Substitutions in a nanobody against a low-complexity protein from Deltaproteobacteria

Target, the low-complexity protein: MAELNKDKFEEMVRNGEITPNVSLNGLDLRESNLRSAFLVGANMSGSKLQNSNLACANLESADLEGADLRGCNLSYTSFRNANLKNANLKKAYFEYTDFRGANLQGTNFEDTSGQKIV

Starting nanobody, numbered sequentially along the chain: EVQLVESGGGLVQPGGSLRLSCTTSTSLFDLDLVGWYRQAPGKQRELVASIPGSGRIRYADSMKGRFTISRDNARNTVFLEMNNLTTEDTAVYYCNAKNYWGLFEDENYWGQGTQVTVSS

This is the structural model for those sequences.
């Protein structure tokens, strides 16, 4: 379990303090503002991210298995080579969202909108 | 208010090259996304290329490796290098910057546009 809370994590994102492969699995980040976040290789499996702003974030190679991304803004978000197995993206918004190389086995795309790249 | 000033457009023959510049009034690090769109007569404005703050550079599929977007952070300038131009690249090219402040609180800033005309 990560030692961070939502507010501290958002502050670190704004200040550019996140390093590759940060461990955040299971963390409750609902309704967080993570725009342009650098999250390459982050361990976010099982994370609660419902209704969060991830626009322009870099989640390349991140582990998001079983993560809950319902209602997120994923405009220009990169999930290249990310593990999204069993992740829930129901009602997420896409705009040039990049899923190339991602593991999408069991990923829920119900009621999503916008343009994605697979 | 972010101001965007484009330059570098003009008339070029098919097969030619141009370099467009866009200088922003704020640090590029304060913008979530900076990029280029174009609008040909009678068509909708379309993405050409964009540089997000931390994601991968995006190109429209029609560019087919002919265009390169880059930036000079010290000069707050974004460039579009366009090679092997054809008449179908004729359009007004607009610099655009975006911030996504909240889930539905985004802002768009547009330059005045620079004309690119590809003609023999």
């Amino acid at each position: 379990m990560a030692e961070l809370n939502k507010d501290k994590f958002e502050e670190m994102v704004r200040n550019g303090e996140i390093t590759p492969n940060v461990s955040l699995n299971g963390l409750d980040l609902r309704e967080s503002n993570l725009r342009s976040a650098f999250l390459v290789g982050a361990n976010m499996s099982g994370s609660k991210l419902q209704n969060s702003n991830l626009a322009c974030a870099n989640l390349e190679s991140a582990d998001l298995e079983g993560a809950d991304l319902r209602g997120c803004n994923l405009s220009y978000t990169s999930f290249r080579n990310a593990n999204l197995k069993n992740a829930n993206l129901k009602k997420a918004y896409f705009e040039y969202t990049d899923f190339r190389g991602a593991n999408l086995q069991g990923t829920n795309f119900e009621d999503t909108s916008g343009q994605k790249i697979v | 208010e972010v101001q965007l000033v484009e330059s570098g457009g003009g008339l070029v023959q098919p097969g030619g090259s141009l370099r467009l510049s866009c200088t922003t009034s704020t640090s590029l690090f304060d913008l979530d996304l900076v990029g280029w769109y174009r609008q040909a007569p009678g068509k909708q404005r379309e993405l050409v290329a964009s540089i997000p703050g931390s994601g991968r550079i995006r190109y429209a599929d029609s560019m087919k490796g002919r265009f390169t977007i880059s930036r000079d952070n010290a000069r707050n300038t974004v460039f579009l290098e366009m090679n092997n131009l054809t008449t179908e690249d004729t359009a007004v090219y607009y610099c655009n910057a975006k911030n996504y402040w909240g889930l539905f609180e985004d802002e768009n800033y547009w330059g005045q546009g620079t004309q690119v005309t590809v003609s023999s």

All structures here, and all verdicts on whether a substitution strengthens, weakens or maintains binding, are computed rather than measured.

1. Q: Binder Asp32 (CDR1) salt-bridges target Arg35, Arg58 (CDR2) contacts target Tyr76 and Tyr96, and Tyr100 (CDR3) lies against target Ala55, Cys56 and Ser75. What does D32H+R58H+Y100M do? A: Computed binding goes down sharply. No reliable complex emerges, and the loss cannot be assigned to one substitution.

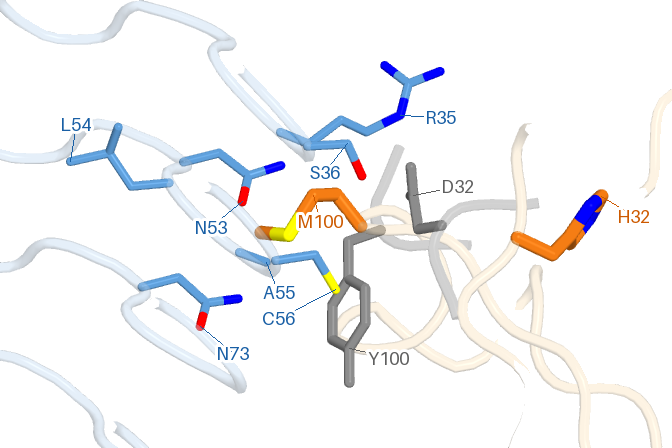
Y100M+D32H overlaid on the parent's pose near target Arg35 and Cys56, with old side chains gray, new ones orange and target residues blue. Each close-up shows one of several predicted models, with close polar atoms joined by dashes; the text counts only contacts that most of the models share.

2. Q: How does D32T+R58I+Y100W fare, replacing the same binder residues with the same contacts? A: It underperforms badly in silico, again without a dependable pose. Both trials remove the salt bridge, one possible shared cause.

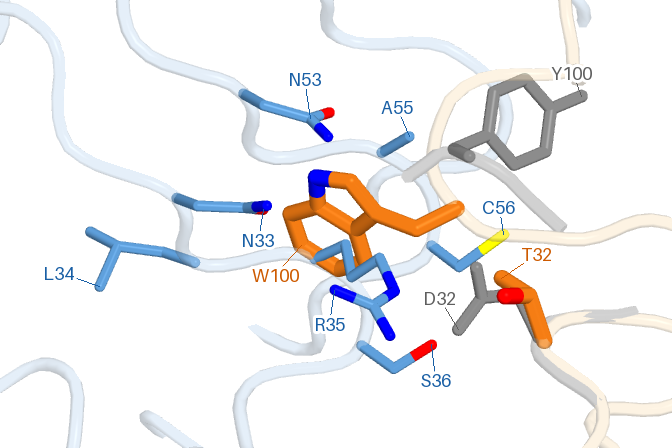
Y100W+D32T overlaid on the parent's pose near target Arg35, Asn53 and Cys56.

3. Q: Binder Arg58 rests on target Tyr76 and hydrogen-bonds to the target's Tyr96 backbone. What follows from R58V alone? A: It is predicted to boost binding and becomes the parent. Val58 contacts both tyrosines, suggesting that a compact nonpolar group suits this aromatic patch. Binder Ser50 and Pro52 gain contacts, although framework Tyr37 loses its hydrogen bond to target Tyr76.

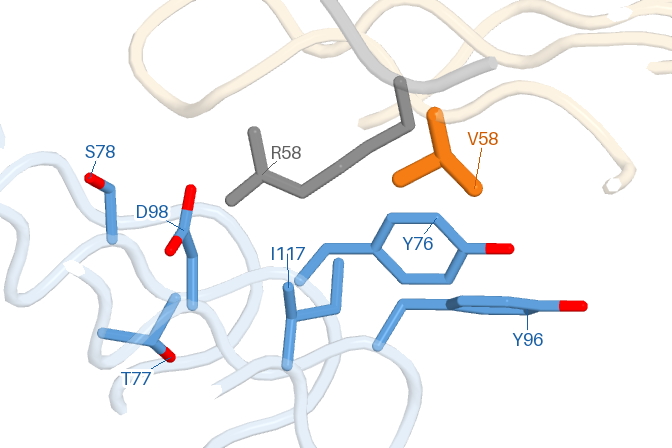
R58V beside target Tyr76 and Tyr96.

4. Q: Besides pairing with target Arg35, binder Asp32 hydrogen-bonds to target Ser36 and touches Cys56. What about D32H alone? A: A far weaker binder is expected. The complex cannot be modelled reliably, plausibly because histidine is bulkier and lacks the charge that complements arginine.

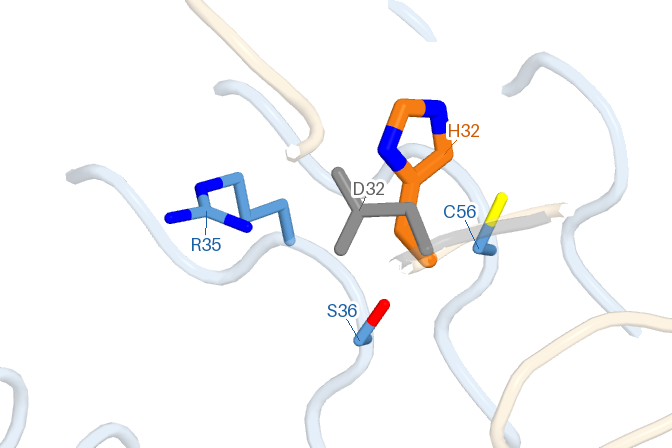
D32H overlaid on the parent's pose near target Arg35, Ser36 and Cys56.

5. Q: In CDR2, Pro52 touches target Cys56, Ser54 hydrogen-bonds to target Ser36 and Asn58, and Arg56 sits near target Arg80 and Arg100. How does P52T+S54G+R56V compare? A: It outperforms the parent in silico and is kept. Thr52 hydrogen-bonds to the target's Cys56 backbone, Gly54 retains the backbone bond to Asn58, and Val56 meets target Asn58 and Ser78. Binder Tyr37 regains its bond. Relief of charge repulsion may contribute, though it is not tested separately.

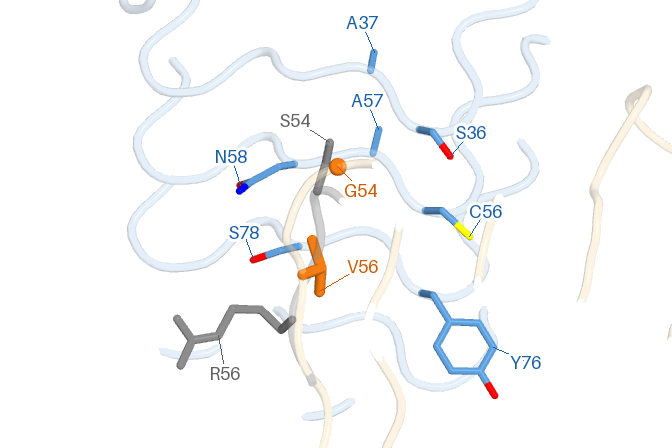
R56V+S54G near target Ser36, Asn58 and Ser78.

6. Q: CDR2 residues Gly53 and Gly55 only graze target Ser36 and Asn58, respectively. What comes of G53L+G55L? A: Computed binding goes up, and both are carried forward. Leu53 lies against target Ser36 and Leu55 against target Phe38, probably burying surface that glycine leaves exposed.

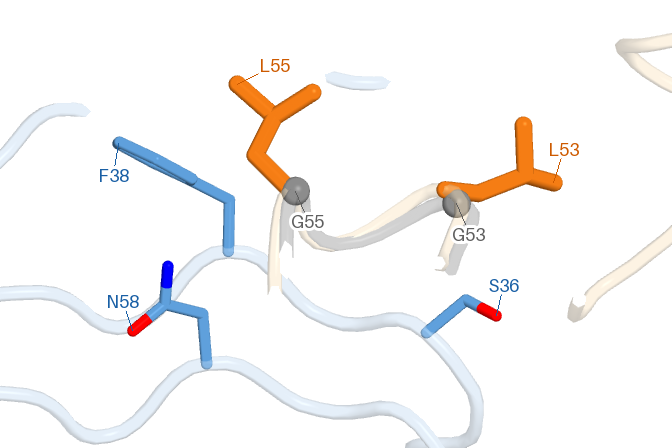
G55L+G53L near target Ser36, Phe38 and Asn58.

7. Q: In CDR3, Trp101 contacts target Asn33 and Arg35, Gly102 skims target Asn33 and Asn53, and Leu103 rests on target Asn51 and Asn73. What does W101L+G102P+L103E do? A: It is predicted to diminish binding, so the parent stays. Leu101 scarcely reaches Arg35, and Pro102 and Glu103 make no lasting contact. A new salt bridge from binder Lys98 to target Glu95 apparently cannot compensate.

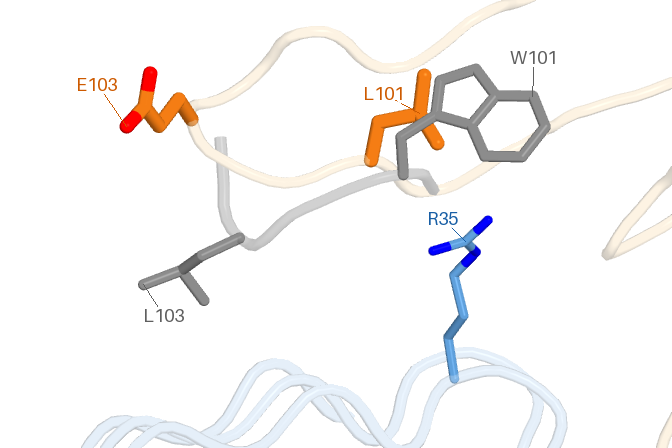
L103E+W101L near target Arg35, with the parent overlaid on the new pose.

8. Q: Binder Leu33 (CDR1) and Ser50 (CDR2) touch target Tyr76, while Tyr100 covers target Ala55, Cys56 and Ser75 and hydrogen-bonds to Glu95. How does L33Y+S50A+Y100W fare? A: Computed binding holds about level, and the parent stays. Tyr33 and Trp100 both meet Tyr76, but Ala50 loses contact and the Glu95 bond disappears. Added aromatic packing may balance these losses.

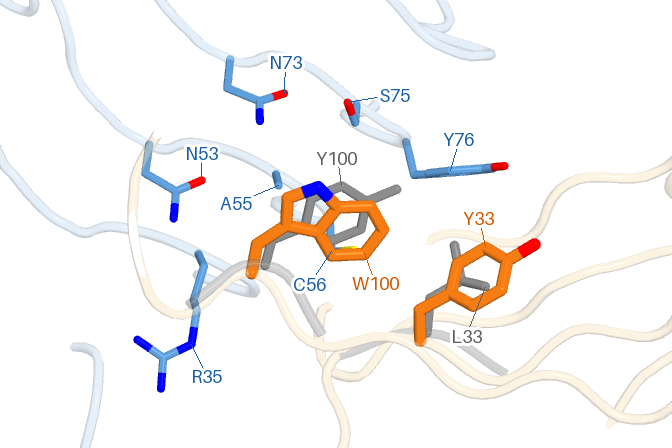
Y100W+L33Y near target Ala55, Cys56, Ser75 and Tyr76.

9. Q: Binder Gly54 and Trp101 make backbone hydrogen bonds to target Asn58 and Asn33, respectively, while Asp106 (CDR3) has no stable contact. What follows from G54L+W101P+D106V? A: The variant is expected to be a stronger binder and becomes the parent. Leu54 nestles against target Ser36, Phe38 and Asn58, Pro101 keeps the Asn33 bond, and Val106 remains unengaged. Binder Val58 also reaches target Tyr96 and Ile117. Extra packing is a plausible reason, but no substitution is isolated.

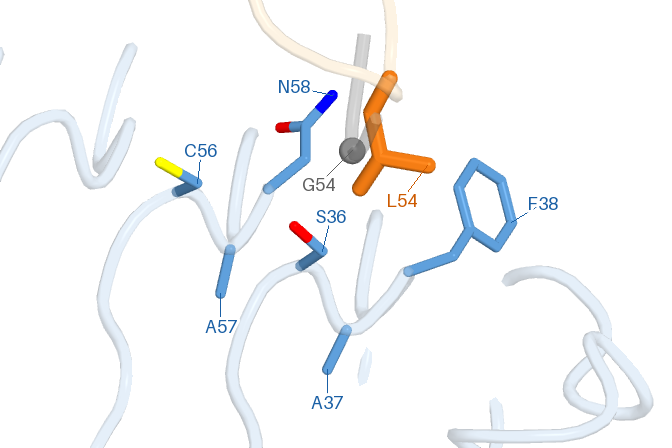
G54L beside target Ser36, Phe38 and Asn58.

10. Q: With binder Leu54 against target Phe38, Pro101 bonded to target Asn33 and Gly102 brushing target Asn53, what does L54I+P101D+G102Q do? A: Computed binding goes down steeply, and the parent stays. Ile54 loses Phe38, and binder Tyr100 loses hydrogen bonds to target Arg35 and Glu95. Yet Asp101 gains a salt bridge to Arg35 and Gln102 a backbone bond to Asn53, so the contacts do not readily explain so large a drop.

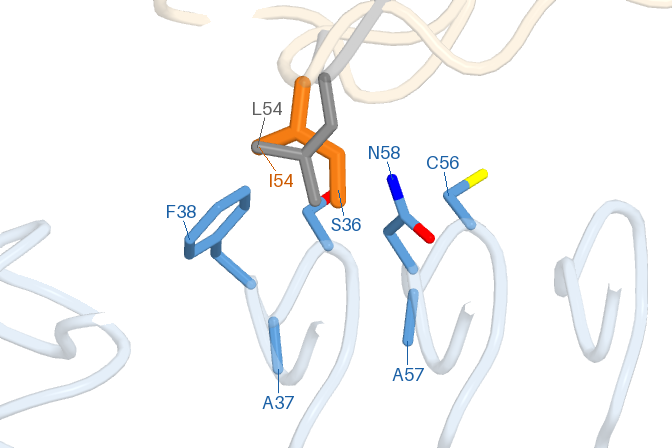
L54I near target Ser36, Phe38, Ala57 and Asn58.

11. Q: Binder Leu33 rests on target Tyr76, and Leu53 now hardly reaches target Ser36. How does L33W+L53Q compare? A: It roughly matches the parent in silico and is not kept. Trp33 adds contact with target Cys56, and Gln53 stays peripheral. Hydrogen bonds lost by binder Tyr37 and Tyr100 may cancel the added packing.

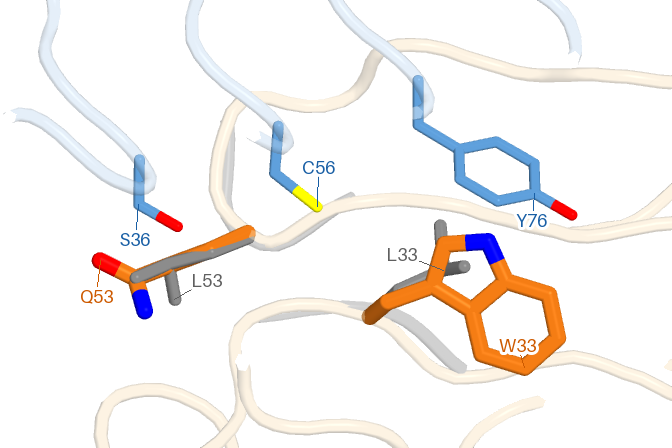
L33W+L53Q near target Ser36, Cys56 and Tyr76.

12. Q: Binder Asp32 pairs with target Arg35, Thr52 touches target Cys56, and Leu103 contacts target Asn51 and Asn73. What comes of D32H+T52I+L103N? A: It is predicted to diminish binding greatly, and no trustworthy pose results. D32H, very damaging alone in trial 4, could suffice to explain this.

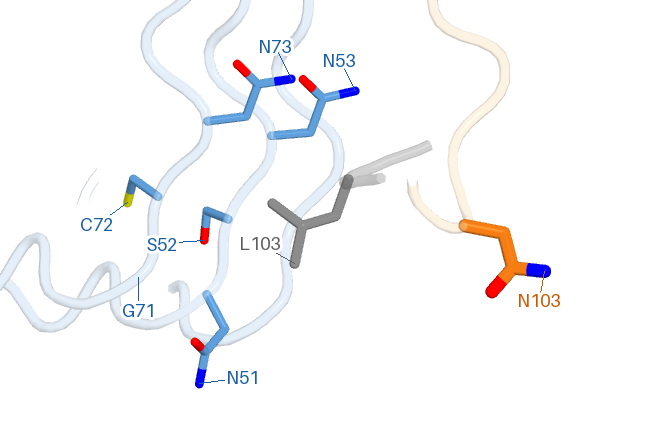
L103N overlaid on the parent's pose near target Asn51 and Asn73.

13. Q: What happens when D32V replaces the binder aspartate that contacts target Arg35, Ser36 and Cys56? A: The variant underperforms in silico and is dropped. Val32 touches the same residues but makes neither the salt bridge nor the hydrogen bond, which likely explains the decline. Its smaller size may be why it costs less than histidine.

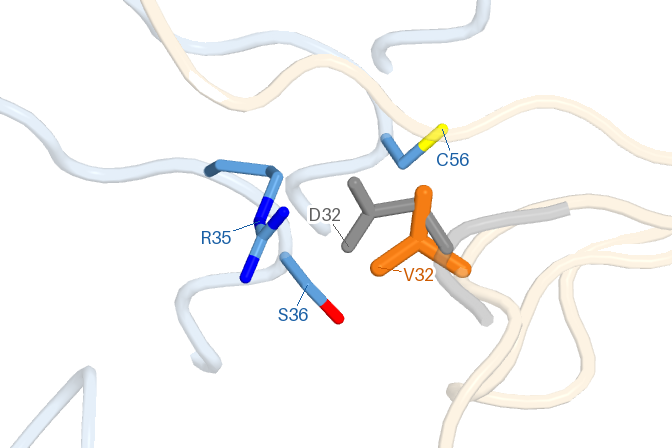
D32V beside target Arg35, Ser36 and Cys56.

14. Q: In CDR2, Ser50 grazes target Tyr76, Thr52 lies against target Cys56, and Ile57 brushes target Arg80. How does S50R+T52V+I57T fare? A: A much weaker binder is expected, so the parent stays. Arg50 hydrogen-bonds to Tyr76 and Val52 keeps Cys56, but binder Tyr37 loses its Tyr76 bond and Leu54 leaves target Phe38 and Asn58. The long arginine may crowd the interface.

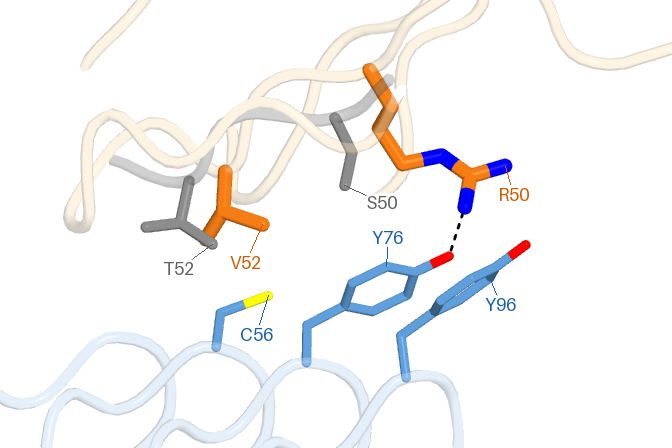
T52V+S50R near target Cys56, Tyr76 and Tyr96.

15. Q: Binder Ile57 only skims target Arg80, and Glu107 and Asn108 (CDR3) lack persistent contacts. What does I57T+E107D+N108D do? A: Predicted binding is essentially unchanged, and the parent stays. None of the new residues engages the target. This suggests that the loss in trial 14 stems from S50R, T52V or both.

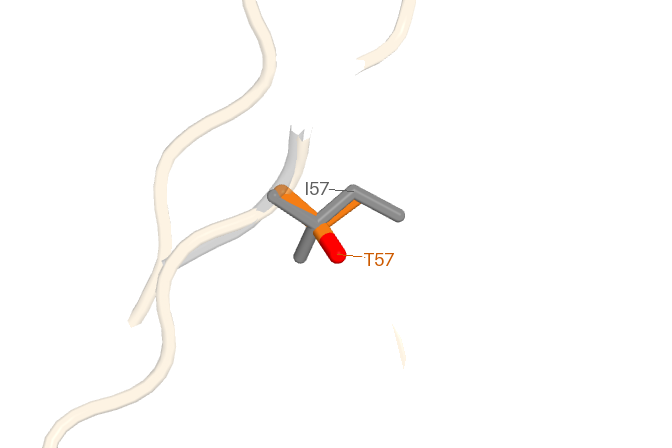
I57T, with no target residue close enough to be drawn.

16. Q: Binder Leu103 lies against target Asn51 and Asn73, with a backbone hydrogen bond to the latter. What follows from L103T? A: It performs about equally in silico and is not kept. Thr103 retains that bond and adds others to the target's Asn51 and Asn53 backbone, seemingly trading nonpolar packing for polar contacts of similar worth.

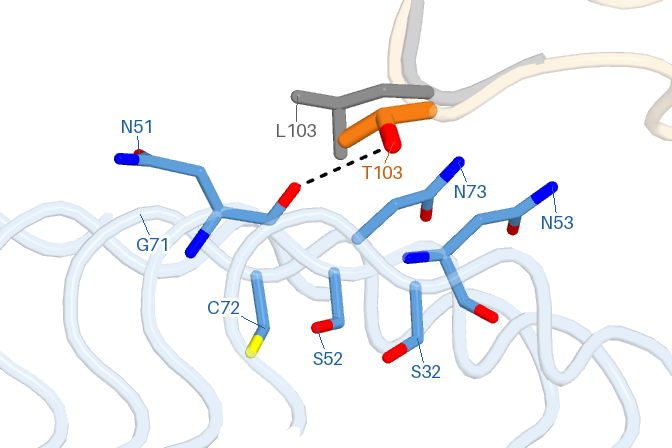
L103T near target Asn51, Asn53 and Asn73.

The best design comes from trial 9 and is expected to be a far stronger binder than the start. It carries P52T+G53L+S54L+G55L+R56V+R58V+W101P+D106V, and its interface is modelled with confidence.

Final sequence: EVQLVESGGGLVQPGGSLRLSCTTSTSLFDLDLVGWYRQAPGKQRELVASITLLLVIVYADSMKGRFTISRDNARNTVFLEMNNLTTEDTAVYYCNAKNYPGLFEVENYWGQGTQVTVSS

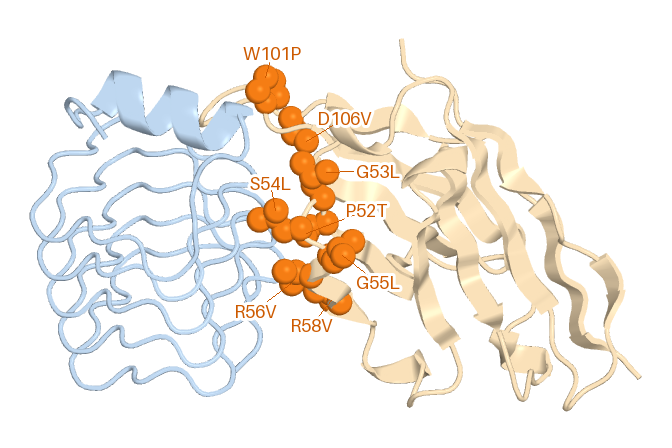
The whole final complex, with the target pale blue, the binder pale orange and side chains that differ from the start as orange spheres.

Against this target, the predictions favor aspartate at binder position 32, paired with target Arg35 and Ser36. In CDR2 they favor uncharged, mostly nonpolar side chains: Thr52 on target Cys56, Leu54 on target Phe38, Val56 by target Asn58 and Ser78, and Val58 on target Tyr96 and Ile117. Of these, only Val58 shows a computed gain on its own. Binder Leu33, Tyr37 and Leu47 complete the contacts with target Tyr76 and Tyr96.

In CDR3, the predictions favor an aromatic residue at 100 over target Ala55, Cys56 and Ser75, a backbone bond from 101 to target Asn33, and leucine or threonine at 103. They argue against replacing Asp32, especially with histidine, and against the combinations W101L+G102P+L103E, L54I+P101D+G102Q and S50R+T52V+I57T, each of which puts a new charge at an interface position.